# Reading side chains at a minibinder interface

The surface our binder covers is built from helices, with leucine, valine, alanine, methionine and phenylalanine side chains lying among polar and charged ones. It belongs to the master regulator for biofilm formation from Alicyclobacillaceae. All structures and binding outcomes here are computed predictions, with no experimental measurement behind them.

Target sequence: MQSVVQQNPILDKAQQLANLLARSEEMQRFRQAEDKINRHADAQALLFIVRAKRNAYSQTSLRHGYEHPAAVKAKAEYDDVLERIAQIPLIDEFKEAQDEVNDIVQGVLQTIVNTLASDVPVEKTEEPGDGASGGCGSCGSAGGCGRH

Starting binder, 75 residues: SRRRRFLRQQISLSRFFARLAREAGNEGFARQFRELADNFREILDSEDEEETEESFRLRKFIFSMAIIEFLLSLS

The binder rests mainly on its third helix, with help from its first. Each trial mutates the template, meaning the best design so far, and is judged against it. Every mutation is in the binder.

## Trial 1: histidine in place of Arg57, asparagine in place of Ser75

The binder's Arg57 lies against target Lys95, hydrogen-bonds to Gln98 and forms a salt bridge with Asp99. Its terminal Ser75 hydrogen-bonds to target Gln15. I'm tempted to drop this pair from the panel. Would that mean missing a better binder?

No, predicted binding declines, and the template stays. The pose shifts, and while Asn75 preserves the bond to Gln15, His57 finds no lasting partner. Histidine is shorter than arginine and mostly uncharged, which may explain the lost contacts, but neither mutation is tested alone.

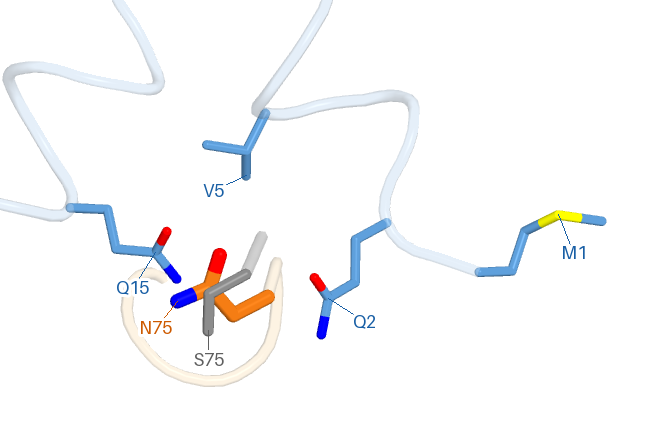
Asparagine (orange) in place of Ser75 (gray), with target Val5 and Gln15 (blue). Dashes in these pictures mark polar contacts in a single prediction; the text follows the consensus of the predictions, so the two can differ.

## Trial 2: glutamate in place of Lys60, alanine in place of Leu72

Binder Lys60 only grazes target Asn102. Binder Leu72 rests on target Ala18 and Asn19, with a backbone hydrogen bond to Gln15. Can these mutations be regarded as beneficial for engaging the target?

No, they are predicted to be highly detrimental, and we discard them. No reliable pose emerges. Alanine probably leaves leucine's space unfilled, though the charge reversal at position 60 may also contribute.

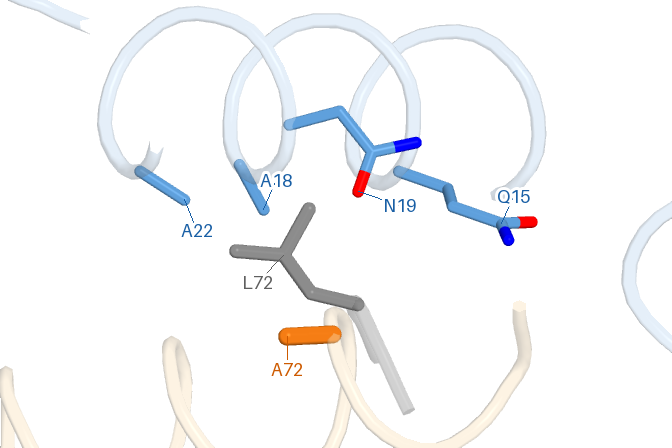
Alanine in place of Leu72, with target Gln15, Ala18, Asn19 and Ala22.

## Trial 3: methionine in place of Phe63, valine in place of Leu72

The binder's Phe63 leans on target Leu109, while its Leu72 covers target Ala18 and Asn19. Would this variant hurt the binder's grip?

Yes, it is expected to weaken binding, so the template stands. The binder's placement is uncertain. Both replacements are hydrophobic, which suggests that size and shape matter too: valine has less reach than leucine, and methionine lacks a flat ring.

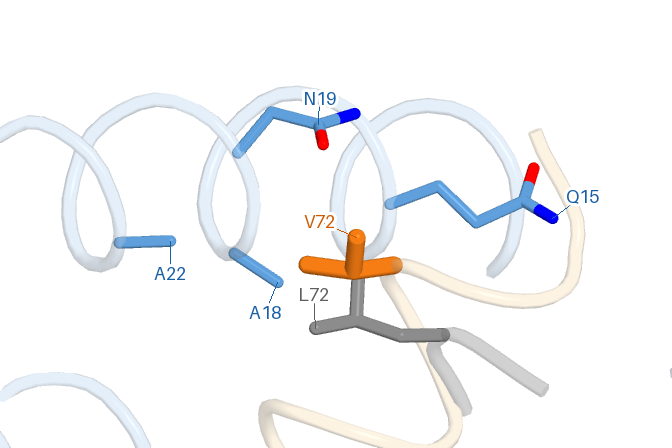
Valine in place of Leu72, with target Ala18 and Asn19.

## Trial 4: histidine in place of Arg19, tyrosine in place of Lys60

Arg19, in the binder's first helix, has no regular target partner, and its Lys60 just brushes target Asn102. Suppose I leave this pair out. Would I miss a better binder?

No, leave it out; computed binding falls. His19 remains unengaged and Tyr60 merely skims target Leu109. The binder shifts, losing its Arg57 salt bridge, its Ser64 contact with target Val105 and its Leu72 backbone bond. Perhaps accommodating the ring disturbs those neighbors.

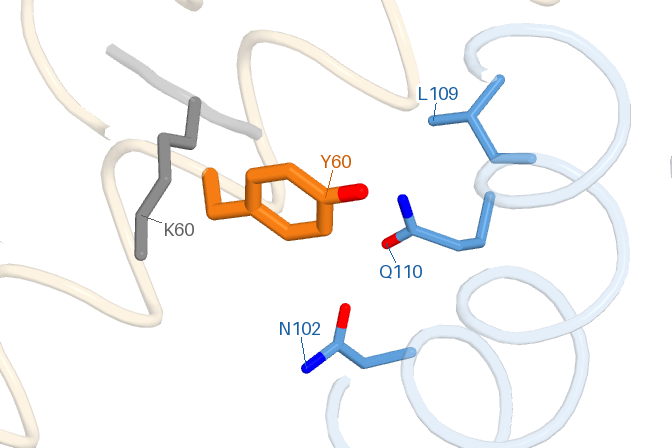
Tyrosine in place of Lys60, with target Asn102, Leu109 and Gln110.

## Trial 5: leucine in place of Phe6, glutamate in place of Ile68

Binder Phe6 lies against target Gln106, and binder Ile68 nestles against target Leu21 and Val105. Can we count these mutations as beneficial?

No, modelled binding suffers severely, and neither is kept. Without a dependable pose we can only infer why. Glutamate would give up water to sit among hydrocarbon side chains that cannot compensate its charge, and the smaller residue at position 6 may add to the cost.

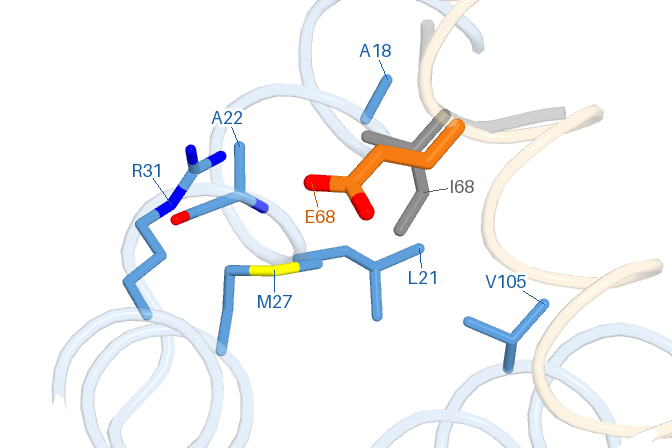
Glutamate in place of Ile68, overlaid on the template's pose, with target Leu21, Met27 and Val105.

## Trial 6: leucine in place of Lys60, valine in place of Phe61, aspartate in place of Phe63

Binder Lys60 hardly meets the target, whereas Phe61 contacts target Phe30, Gln98 and Val101, and binder Phe63 covers target Leu109. Would this variant loosen the binder's hold?

Yes, the predicted loss is large, and the template is unchanged. The complex cannot be modelled with confidence. Removing two aromatic rings and bringing a charge toward a leucine plausibly undermines the hydrophobic packing, although we cannot divide the blame.

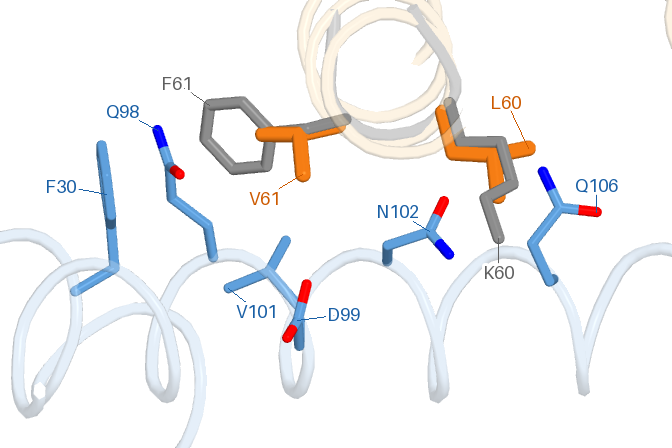
Valine in place of Phe61 and leucine in place of Lys60, overlaid on the template's pose, with target Phe30, Val101 and Asn102.

## Trial 7: tyrosine in place of Ile67, leucine in place of Ser75

The binder's Ile67 also touches target Leu109, and its Ser75 bonds to target Gln15. If I strike this pair from the panel, do I lose a better binder?

No, strike it; predicted binding drops sharply, with no trustworthy pose. Tyrosine may be too bulky for isoleucine's space, and leucine's side chain cannot reproduce serine's hydrogen bond.

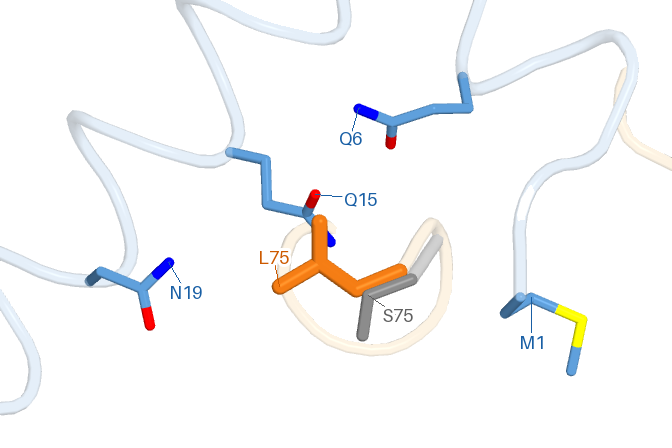
Leucine in place of Ser75, overlaid on the template's pose, with target Gln15 and Asn19.

## Trial 8: tyrosine in place of both Arg8 and Leu72

Binder Arg8 lightly brushes target Pro128 and Gly131, while binder Leu72 sits on target Ala18 and Asn19. Can two tyrosines be regarded as helpful for engagement?

No, they are computed to be very harmful, and we set them aside. The binding geometry is unresolved. Target Ala18 is small, so a partner lies close to the helix backbone there, possibly leaving too little room for tyrosine. An effect from position 8 cannot be excluded.

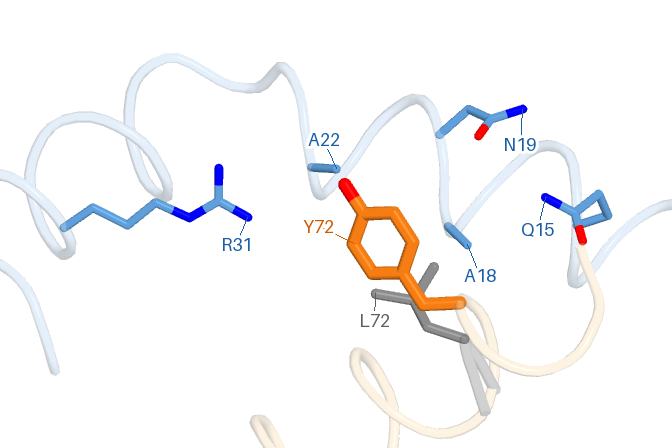
Tyrosine in place of Leu72, with target Ala18, Asn19, Ala22 and Arg31.

## Trial 9: glycine in place of Arg22, tryptophan in place of Met65, tyrosine in place of Ile68

The binder's Arg22 makes no persistent target contact. Its Met65 meets target Met27, and its Ile68 meets target Leu21 and Val105. Would these mutations hurt the grip?

Yes, binding is predicted to weaken greatly, so none goes forward. No convincing pose is found. Two enlarged side chains one helical turn apart could crowd the interface, while flexible glycine could destabilize the binder's first helix.

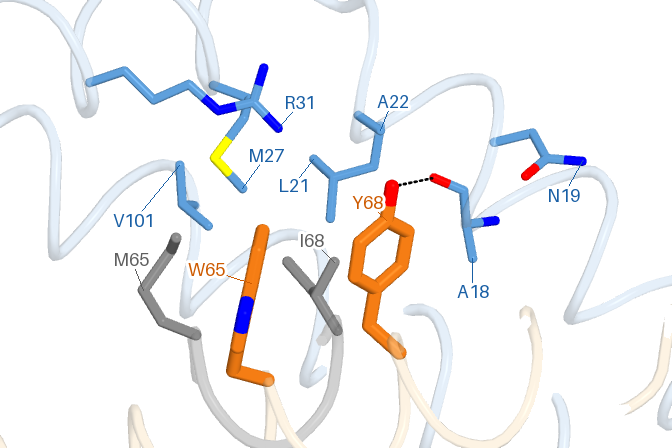
Tyrosine in place of Ile68 and tryptophan in place of Met65, with target Leu21, Met27 and Val101.

## Trial 10: histidine in place of Arg57, isoleucine in place of Ser75

Recall that binder Arg57 engages target Lys95, Gln98 and Asp99, and binder Ser75 bonds to target Gln15. I'm tempted to skip this pair. Would a better binder slip past?

No, it is predicted to bind about the same, and we keep the template. In a different pose, His57 again lacks a steady partner, while Ile75 rests on target Ala18. Only position 75 differs from trial 1, so this hydrophobic contact may offset the loss of arginine.

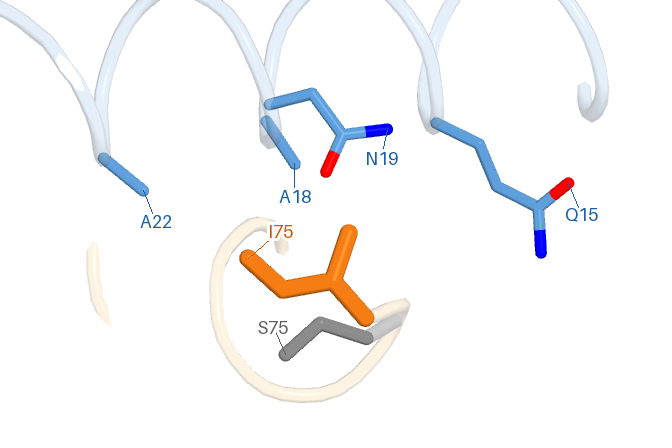
Isoleucine in place of Ser75, with the template overlaid on the new pose beside target Gln15 and Ala18.

## Trial 11: glutamine in place of Phe61, tyrosine in place of Ile68, asparagine in place of Leu74

All three binder residues have hydrophobic partners: Phe61 has target Phe30 and Val101, Ile68 has target Leu21 and Val105, and Leu74 has target Val5. Can this combination be considered beneficial?

No, it is strongly detrimental in the prediction and is dropped. The pose is in doubt, but two polar amides would probably serve these oily surfaces poorly, and tyrosine may again crowd position 68.

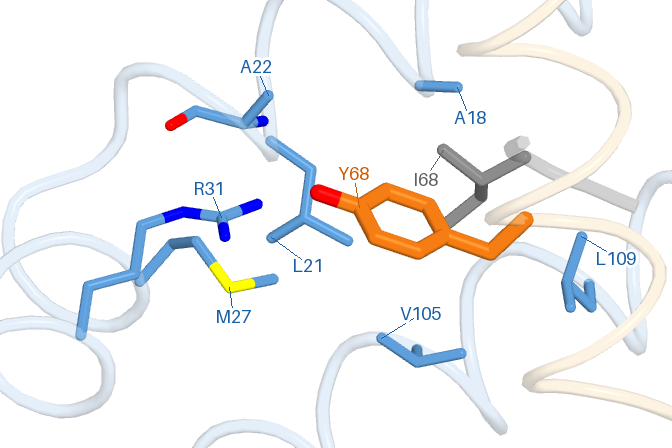
Tyrosine in place of Ile68, with target Leu21, Met27 and Val105.

## Trial 12: methionine in place of Ser55, aspartate in place of Ile62

Ser55 and Ile62 sit in the binder's third helix, and neither consistently touches the target. Would this variant hurt the binder's grip?

No, it is predicted to improve it, and this becomes the template. Met55 lies against target Arg54, Tyr57 and Tyr78, and Asp62 forms a salt bridge with that arginine. As the pose shifts, binder Glu42 reaches target Leu62, binder Glu54 pairs with target Lys95, and binder Leu58 meets target Arg54. Flexible methionine suits aromatic neighbors and aspartate complements a positive charge, so together they appear to recruit another patch of the target.

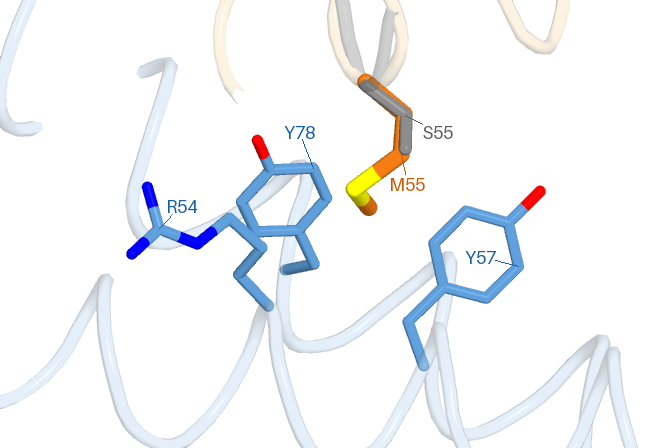
Methionine in place of Ser55, with the previous binder overlaid on the new pose beside target Arg54, Tyr57 and Tyr78.

## Trial 13: glutamate in place of Leu20, leucine in place of Glu42, isoleucine in place of Leu72

In this template, Leu20 grazes target Val4 and Leu11, Glu42 touches target Leu62, and Leu72 keeps its contacts with target Gln15, Ala18 and Asn19. If I drop this trio, am I missing a better binder?

No, computed binding is about level, and the template remains. In a shifted pose, Glu20 skims target Leu11, Leu42 contacts target Ser61 and Leu62, and Ile72 retains the packing but loses the backbone bond. Binder Phe16 gains target Leu116 and Val120, and binder Phe63 regains target Leu109. Gains and losses may cancel. Isoleucine matches leucine's size, which could explain why it seems tolerated at position 72.

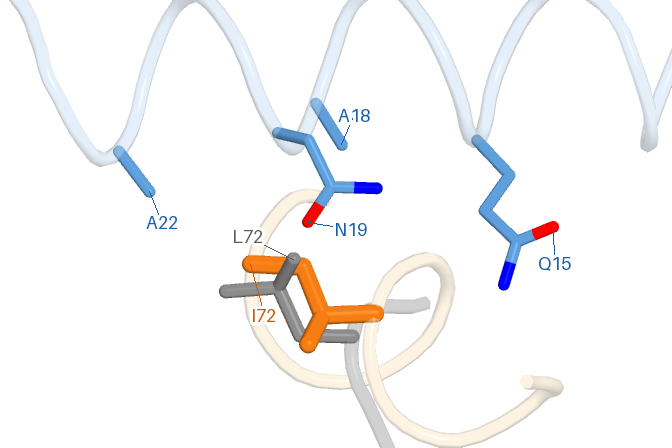
Isoleucine in place of Leu72, with target Gln15, Ala18 and Asn19.

## Trial 14: isoleucine in place of Arg57, valine in place of Ile68

Binder Arg57 pairs with target Asp99, though it lies against the similarly charged target Lys95. Binder Ile68 still covers target Leu21 and Val105. Can these mutations be regarded as beneficial?

No, the predicted harm is large, and both are rejected. The binder cannot be placed reliably. Isoleucine forfeits the salt bridge, and valine, one carbon smaller, may leave a gap. Either or both could be responsible.

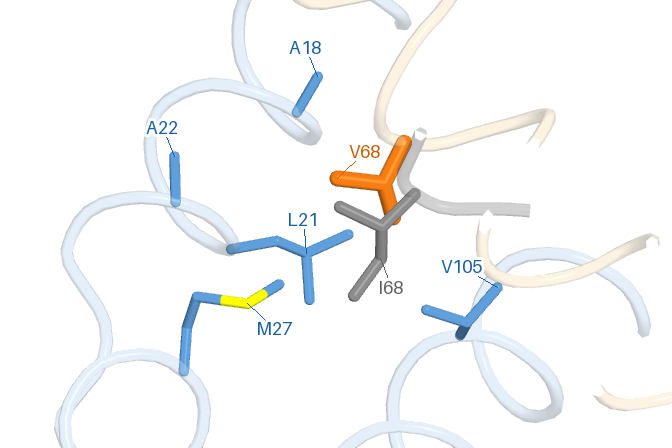
Valine in place of Ile68, with target Leu21 and Val105.

## Trial 15: phenylalanine in place of Leu13, glutamine in place of Ser75

Binder Leu13, which touches target Leu109 in the starting design, has no stable partner in this template. Binder Ser75 still bonds to target Gln15. Would this variant weaken the hold?

No, modelled binding improves, and both mutations enter the template. Phe13 spreads across target Leu109, Gln110 and Val113, and binder Phe16 gains target Val113, Leu116 and Ala117. Gln75 scarcely reaches Gln15, and the binder's Glu42 and Leu71 lose their respective contacts with target Leu62 and Ala14. Broader packing by the first helix probably outweighs those losses, although phenylalanine is not tested alone.

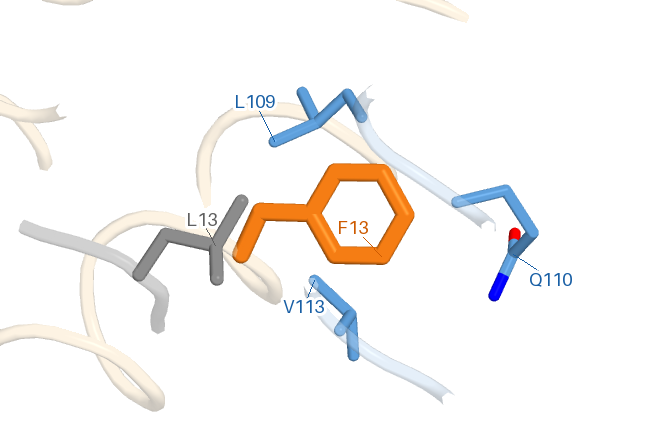
Phenylalanine in place of Leu13, with target Leu109, Gln110 and Val113.

## Trial 16: phenylalanine in place of Glu35, valine in place of Glu42, threonine in place of Arg59

In the binder's second helix, Glu35 has no steady partner and Glu42 only brushes target Ser61 and Tyr66. In its third, Arg59 holds a positive charge near target Arg54. I'm tempted to drop this trio. Would that mean missing a better binder?

Yes, keep it; predicted binding is far better, making this the template. Phe35 rests on target Asn55 and Gln59, Val42 fits among target Tyr57, Ser58, Leu62 and Tyr66, and Thr59 hydrogen-bonds to target Arg54. The pose shifts, letting binder Asp38 and Asn39 bond to target Gln59 and Asn55 respectively, while binder Phe16 loses its recent contacts. Relieving repulsion and adding nonpolar surface likely seat the second helix, with the credit shared.

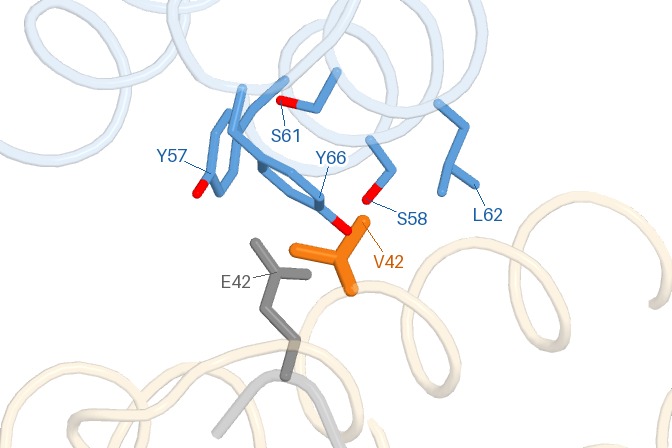
Valine in place of Glu42, with target Tyr57, Ser58, Leu62 and Tyr66.

## The resulting design

The best design overall combines the mutations of trials 12, 15 and 16. It is predicted to bind far better than the start, with a confidently modelled interface.

Its sequence: SRRRRFLRQQISFSRFFARLAREAGNEGFARQFRFLADNFRVILDSEDEEETEEMFRLTKFDFSMAIIEFLLSLQ

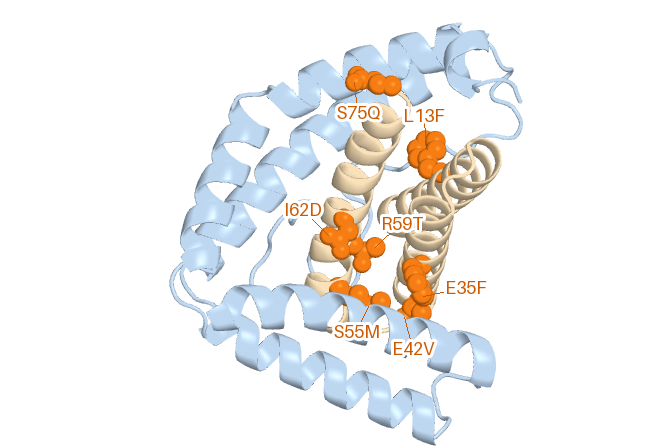
The whole final complex, with the target pale blue, the binder pale orange and side chains that differ from the start as orange spheres.

## What does this target want from a binder?

The predictions favor a closely fitted hydrophobic face on the binder's third helix: Phe61 against target Phe30 and Val101, Phe63 against Leu109, Met65 against Met27, Ile68 against Leu21 and Val105, and leucine or perhaps isoleucine at 72 against Ala18. Alongside, binder Arg57 supplies a salt bridge to target Asp99, and an aromatic ring at binder position 13 reaches target Val113.

They also favor covering the patch around target Arg54, using methionine at binder position 55, a small polar residue at 59, an acid at 62, and nonpolar side chains at 35 and 42.

They disfavor charged, bulkier or smaller replacements along the hydrophobic face, and probably a positive charge beside target Arg54. Because the mutations come in groups, these preferences are best supported in the combinations tried.